# Mutating a nanobody against a DUF4351 domain

The target was a DUF4351 domain-containing protein from Gammaproteobacteria.

Target sequence: MNAMLRENMQLWYQTAEERGKAQGIAQTLLYFLTDKFGQVDDKTQALIYRLDENSLFECIKRLKGAHSVQDILGQV

Starting nanobody, numbered sequentially along the chain: QVQLVETGGGLVQAGGSLRLSCAASGNIFSIDIMGWYRQAPGKQRELVAAIQDGGSAVYADSVQGRFTISRDNAKNAVYLQMNSLTPEDTAVYFCNALGSTISDPSQLRKYWGQGTQVTVSS

A model of the two together, with the target as the first chain:
């Protein structure tokens, strides 16, 4: 196995771990949005699950001050 | 600088109960959200329950009514009371916190624990 292939496999593992952690945070955001504003449509759910970790943190920061889902996701 | 340590896992018979604890240590300014997540072999990590600093909590559908999340803000700790356990609850349970440190109080960061194993035998 050449060095390039070994490096790509290591990067893949790191990326998969980061996606798993981001997925857990996305679930948390979705549950709090549903609790606060009611059912979130499928398009918005799909968007949340595609957000990166930094974008998810910004959404969570907005939870306390938000009056709508748009207030939280409008800048992502 | 901030560390989360989970305790309370173990082996229990179906129908039994366990209480998980997680404490955050370090130069903590605030913790906005703490939560419990679980991961079974070959599955993705999923939310179990999460709780805001004001006490508002959410639960995954699969644990609603059986599990209770609570937090002690003075100790920076979160707890998960797990009742009526079934083998499907078998997983590694991870504590998570979203918060900031005294040295950078405006920057929220995520923190994950190392996990504690919960095994429910039939």

All structures, and all judgements of whether a mutation strengthened, weakened or preserved binding, were computed rather than measured.

## Round 1. L98D

Leu98, in the binder's CDR3, packed against target Phe57 and Ile60. With L98D, predicted engagement with the target faded, and the starting design remained the incumbent. The variant could not be placed reliably. In this sequence context, replacing a hydrophobic contact with a charge probably cost more than it returned.

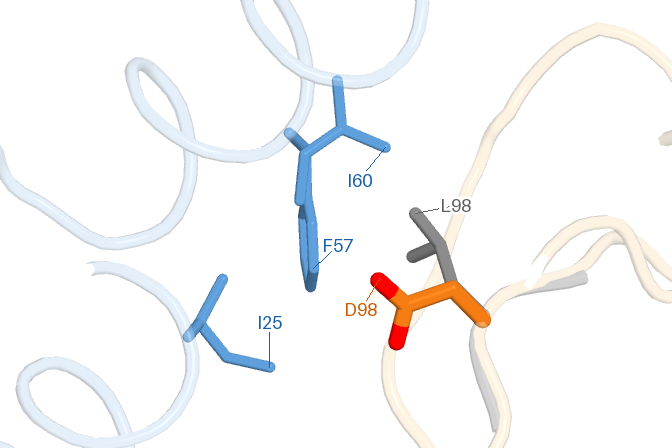
L98D laid onto the earlier design's pose near Ile25, Phe57 and Ile60, with the old side chain gray, the new one orange and target residues blue. In every panel, a dashed line is a polar contact in that particular model; the discussion ignores those that don't recur across predictions.

## Round 2. K110G

Lys110, also in CDR3, lay against target Phe57 and formed a salt bridge with Glu53. The K110G variant looked like a far better binder in the prediction and became the incumbent.

Glycine gave up the salt bridge and only grazed Phe57. Binder Leu98 moved from target Phe57 to Ile25, binder Tyr37 gained a hydrogen bond to the backbone of target Gly24, and the backbone of binder Ser106 gained one to target Lys61. Removing the long side chain may have let the nanobody settle more comfortably against the target.

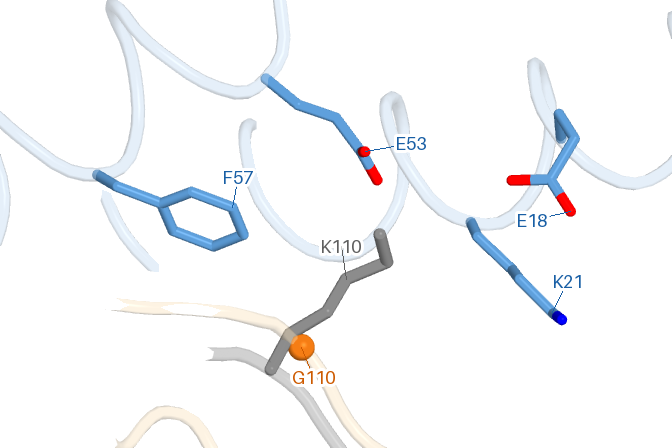
K110G with target Glu18, Lys21, Glu53 and Phe57.

## Round 3. D53W, S106Y and R109F

Binder Asp53, in CDR2, formed a salt bridge with target Lys64. In CDR3, Ser106 bonded through its backbone to target Lys61, and Arg109 brushed Phe57. According to the prediction, D53W, S106Y and R109F together made the binder far worse at holding the target, and they were discarded.

None of the aromatic replacements found a lasting contact. They apparently sacrificed polar interactions without adding packing, although no single mutation could be blamed.

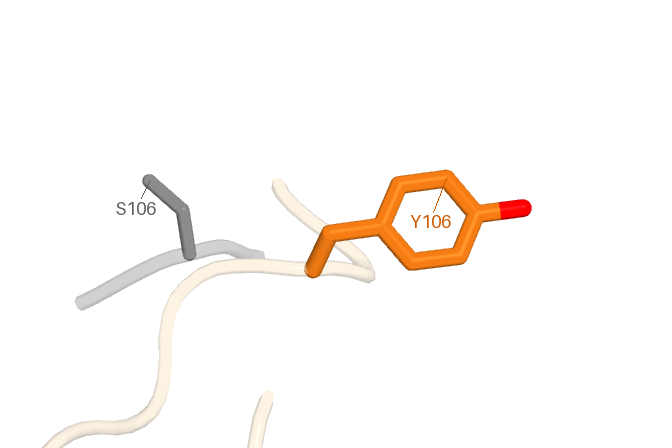
S106Y, with no target residue close enough to be drawn.

## Round 4. G110W

The incumbent's Gly110 lay lightly against target Phe57. Much weaker binding was computed for G110W, so glycine stayed. No dependable pose emerged, and the indole ring was probably too large for the space beside Phe57.

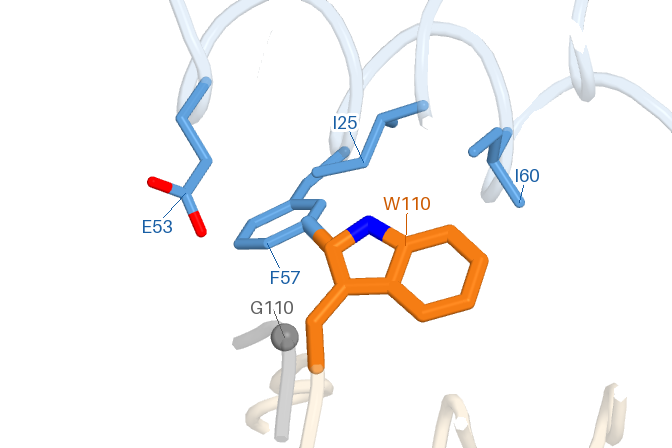
G110W with target Ile25, Glu53, Phe57 and Ile60.

## Round 5. A50Q, D53L and Y59D

In CDR2, Ala50 packed against target Phe32, Asp53 paired with Lys64, and Tyr59 skimmed Tyr31. For the variant carrying A50Q, D53L and Y59D, predicted binding strength shrank sharply, and the incumbent stood. The complex was too uncertain to interpret. Crowding at Phe32 and removal of the charge facing Lys64 were both plausible causes.

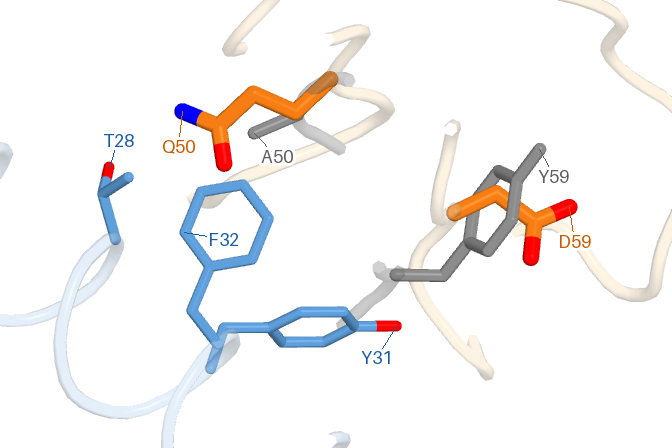
A50Q and Y59D with target Thr28, Tyr31 and Phe32.

## Round 6. G110L

G110L placed a branched aliphatic side chain where binder Gly110 had grazed target Phe57. Modelled engagement fell steeply, and the mutation was dropped. The variant had no convincing pose, suggesting that even leucine, normally a good partner for an aromatic ring, took up too much room.

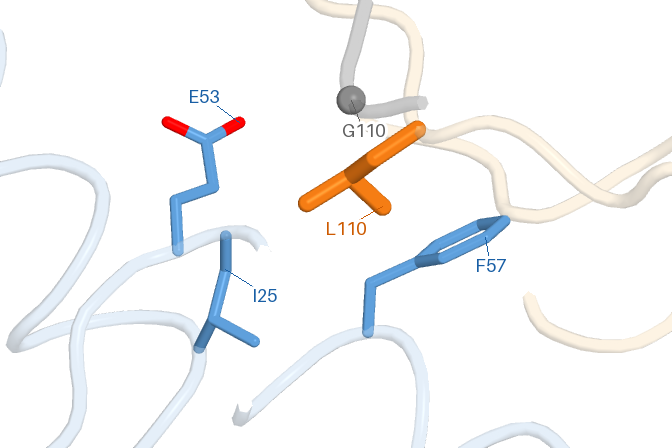
G110L with target Ile25, Glu53 and Phe57.

## Round 7. G110M

G110M put a flexible, unbranched side chain at the same binder position beside target Phe57. This variant looked like a far worse binder than the incumbent in the model and was set aside. Its placement was again unresolved. Glycine had now outperformed lysine, tryptophan, leucine and methionine, pointing to a need for space or for its unusual backbone freedom.

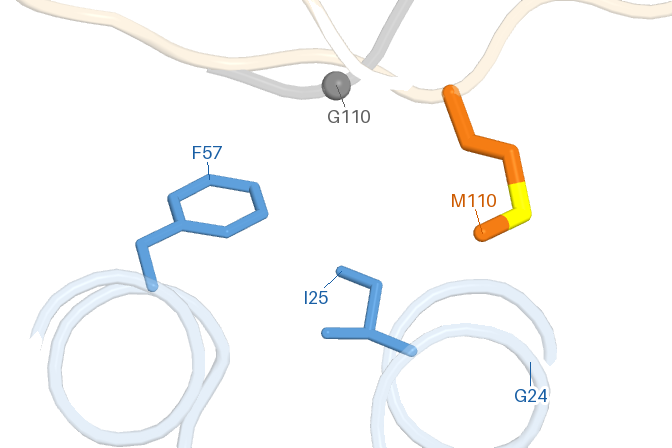
G110M with target Gly24, Ile25 and Phe57.

## Round 8. S106G

Binder Ser106 made a backbone hydrogen bond to target Lys61. According to the prediction, S106G left the binder no better or worse at holding the target, and serine was retained. Gly106 made the same bond, so the serine side chain seemed dispensable.

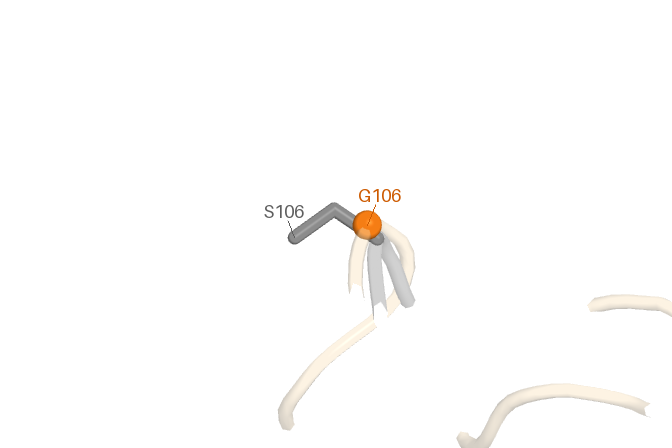
S106G, with no target residue near enough to appear.

## Round 9. V58I

Val58, in the binder's CDR2, nestled against target Tyr31, Phe32 and Asp35. The computation gave much weaker binding for V58I, which was not kept.

Ile58 still met both rings but touched target Thr28 instead of Asp35. The hydrogen bonds to target Gly24 and Lys61 disappeared, and binder Leu98 returned from Ile25 to Phe57. One extra methylene in a snug site may have displaced the whole binder.

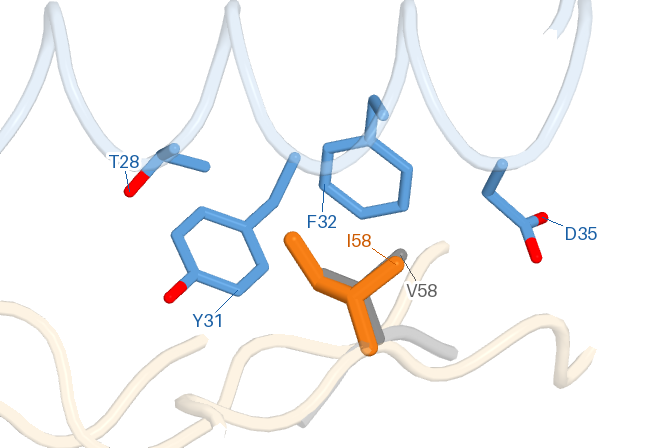
V58I with target Thr28, Tyr31, Phe32 and Asp35.

## Round 10. I51T

Binder Ile51, in CDR2, made only marginal contact with target Phe32. With I51T, the expected strength of binding shrank, and isoleucine stayed.

Thr51 was equally peripheral, but the salt bridge from binder Asp53 to target Lys64 was lost, as was the hydrogen bond to target Gly24. The effect was probably indirect, since this position usually supports CDR2 from within the nanobody.

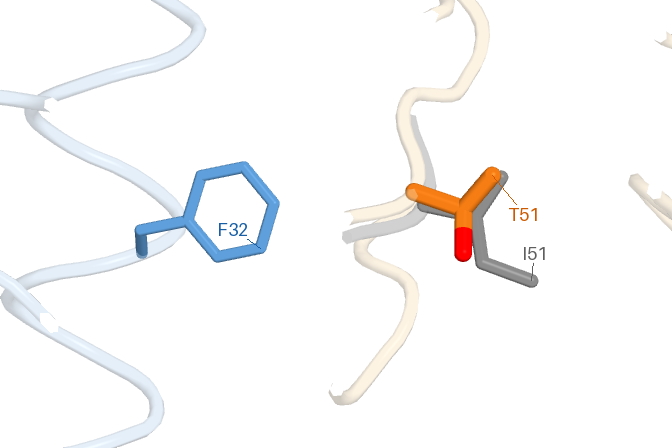
I51T with target Phe32.

## Round 11. A50V, Q52F and S56H

Binder Ala50 and Gln52 both rested on target Phe32, while Ser56, also in CDR2, brushed Phe32 and Asp35. With A50V, Q52F and S56H, predicted engagement faded markedly, leaving the incumbent in place. No trustworthy arrangement was found. All three side chains had grown and may have collectively crowded Phe32.

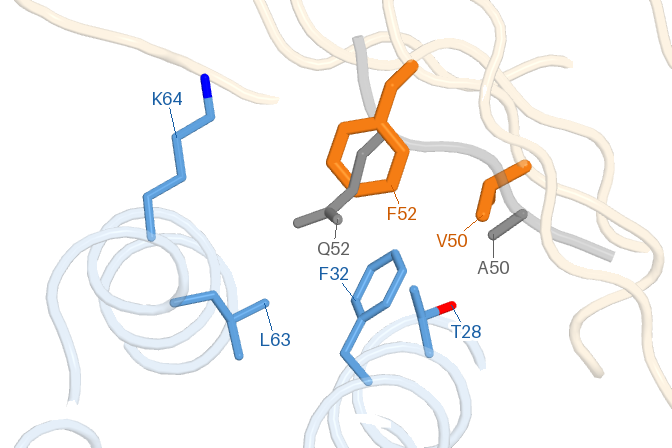
A50V and Q52F with target Thr28, Phe32, Leu63 and Lys64.

## Round 12. Q52G

Q52G removed the binder side chain that Gln52 laid against target Phe32. The variant was predicted to be a far worse binder than the incumbent and was rejected.

Gly52 scarcely reached the ring, and renewed packing of binder Leu98 on target Phe57 did not compensate. Glutamine probably supplied useful cover for Phe32, although glycine could also have loosened the loop.

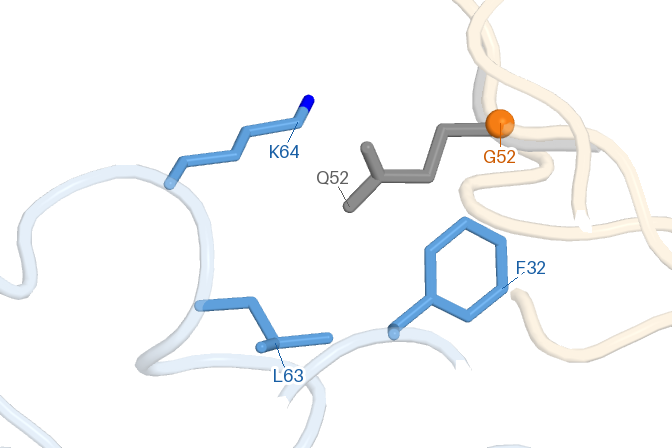
Q52G with target Phe32, Leu63 and Lys64.

## Round 13. L98D

L98D was repeated in the Gly110 background, where binder Leu98 packed against target Ile25. According to the prediction, it made the binder better at holding the target, and the variant became the incumbent.

Asp98 lay against target Phe57, as did binder Ile33. Binder Tyr37 took over packing on target Ile25, and binder Asp61 gained a backbone hydrogen bond with target Tyr31. The bond to target Gly24 was lost, along with the contacts of binder Ala50 with Phe32 and binder Val58 with Asp35.

Only K110G distinguished this variant from that of round 1, so the effect of aspartate depended on position 110. It formed no salt bridge, and the benefit may have come from a reseating that Lys110 had prevented.

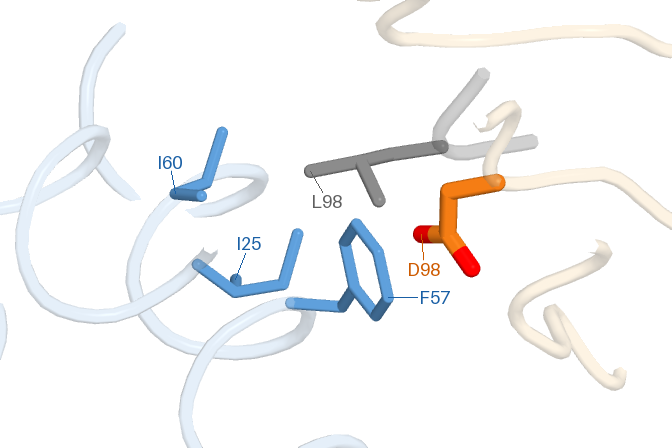
L98D with target Ile25, Phe57 and Ile60.

## Round 14. S56K

Binder Ser56 now only skimmed target Phe32. Essentially unaltered binding was computed for S56K, and it was not adopted. Lys56 formed a salt bridge with target Asp35, but the cost of desolvating and ordering the lysine may have offset the attraction.

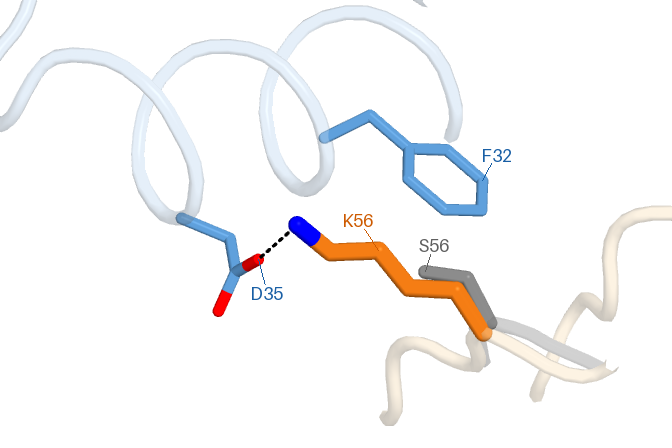
S56K with target Phe32 and Asp35.

## Round 15. D32S, D98Q and G110L

Binder Asp32, in CDR1, lay at the fringe of target Lys61 and Lys64. Asp98 packed against target Phe57, and Gly110 brushed Glu53 and Phe57. With D32S, D98Q and G110L, predicted binding strength dropped greatly, and the incumbent was kept. The pose was indeterminate. Leu110 was a likely contributor, given round 6, but the other mutations were never tested alone.

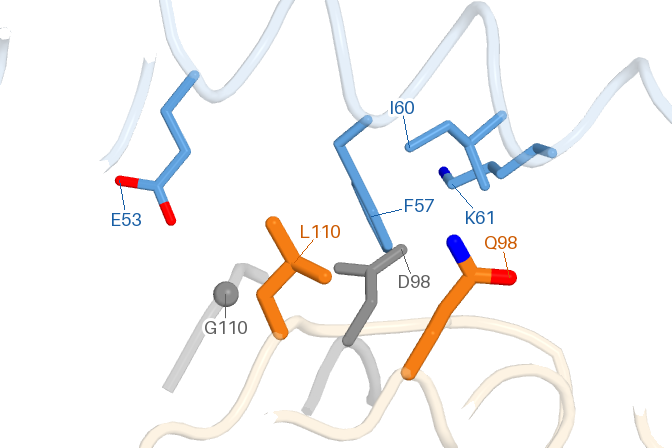
G110L and D98Q with target Glu53, Phe57, Ile60 and Lys61.

## Round 16. G99A

Gly99, in the binder's CDR3, had no persistent contact with the target. Modelled engagement remained steady with G99A, which was not carried forward. Ala99 also stayed clear of the target, probably explaining the tolerance, although binder Gln44 gained a contact with target Gln23.

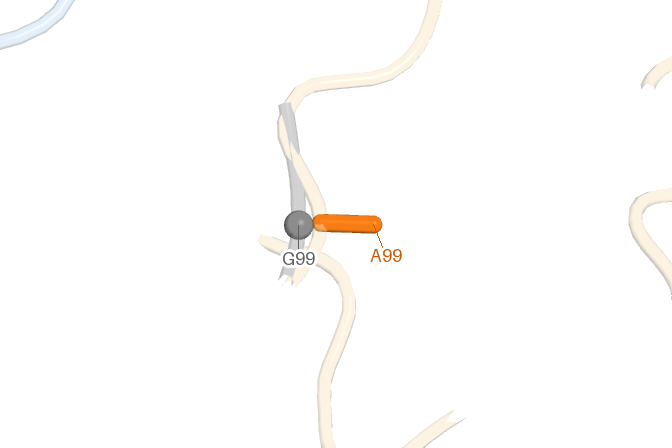
G99A, with no target residue within drawing range.

## Round 17. S56K, Y59N and N96A

Binder Ser56 and Tyr59 lightly touched target Phe32 and Tyr31, respectively, while Asn96, in CDR3, grazed Ile25, Glu53 and Phe57. The variant combining S56K, Y59N and N96A looked like a better binder in the prediction and became the incumbent.

Lys56 again paired with target Asp35, Asn59 remained at the edge of Tyr31, and Ala96 made no steady contact. Since S56K alone had been neutral, the gain presumably required one or both of the other mutations. The contacts did not reveal which.

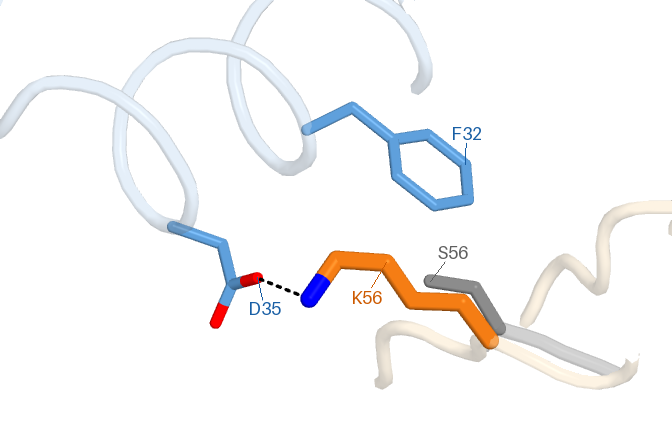
S56K, from the triple variant, with target Phe32 and Asp35.

## Round 18. Q52S, K56T and N59Y

Binder Gln52 packed against target Phe32, Lys56 paired with Asp35, and Asn59 bordered Tyr31. According to the prediction, Q52S, K56T and N59Y made the binder far worse at holding the target, and none was retained. No reliable complex emerged. Shortening Gln52 recalled round 12, but its effect could not be separated from losing the lysine or restoring the tyrosine.

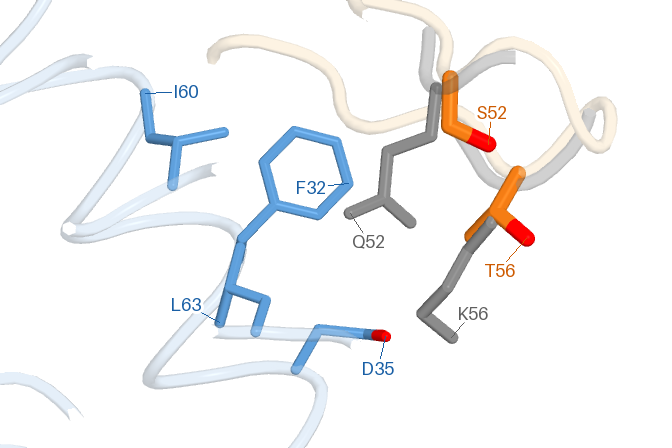
K56T and Q52S laid onto the earlier design's pose, with target Phe32, Asp35, Ile60 and Leu63.

## The final design and the target's preferences

The best design came from round 17 and carried S56K, Y59N, N96A, L98D and K110G. It was predicted to bind far better than the starting nanobody, with a confidently modelled interface on the target's helices.

Final sequence: QVQLVETGGGLVQAGGSLRLSCAASGNIFSIDIMGWYRQAPGKQRELVAAIQDGGKAVNADSVQGRFTISRDNAKNAVYLQMNSLTPEDTAVYFCAADGSTISDPSQLRGYWGQGTQVTVSS

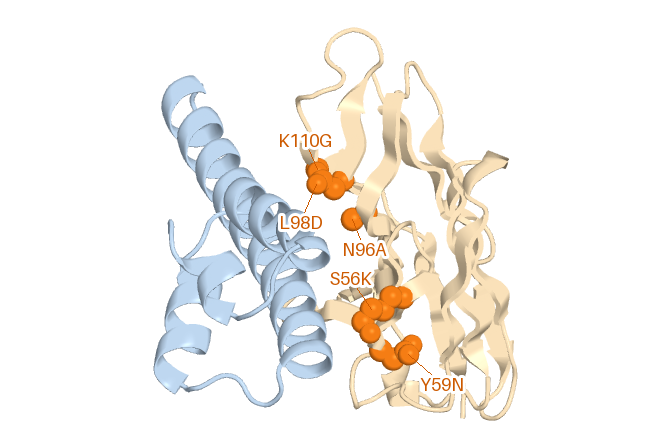
The final complex, with the target pale blue, the binder pale orange and side chains that differ from the start as orange spheres.

The predictions favored close, uncrowded packing around target Tyr31 and Phe32, supplied by binder Ile33, Leu47, Gln52 and Val58. Position 58 preferred valine to isoleucine, position 52 preferred glutamine to glycine, and hydrophobic Ile51 appeared to support the loop. Framework residues, never varied, carried much of the remaining interface: Tyr37 hydrogen-bonded to target Thr28, the Leu47 backbone to Gln27, and Trp112 to Glu53 while packing on Lys21 and Ile25.

Near target Phe57, the predictions favored glycine at binder position 110 and, only in its company, aspartate at 98. Complementary charges flanked the packing, with binder Asp53 facing target Lys64 and binder Lys56 facing Asp35, although the latter pair brought no predicted gain alone. The changes to avoid were long or bulky side chains at 110, enlarging Val58, stripping Gln52 and adding several larger residues around target Phe32 at once.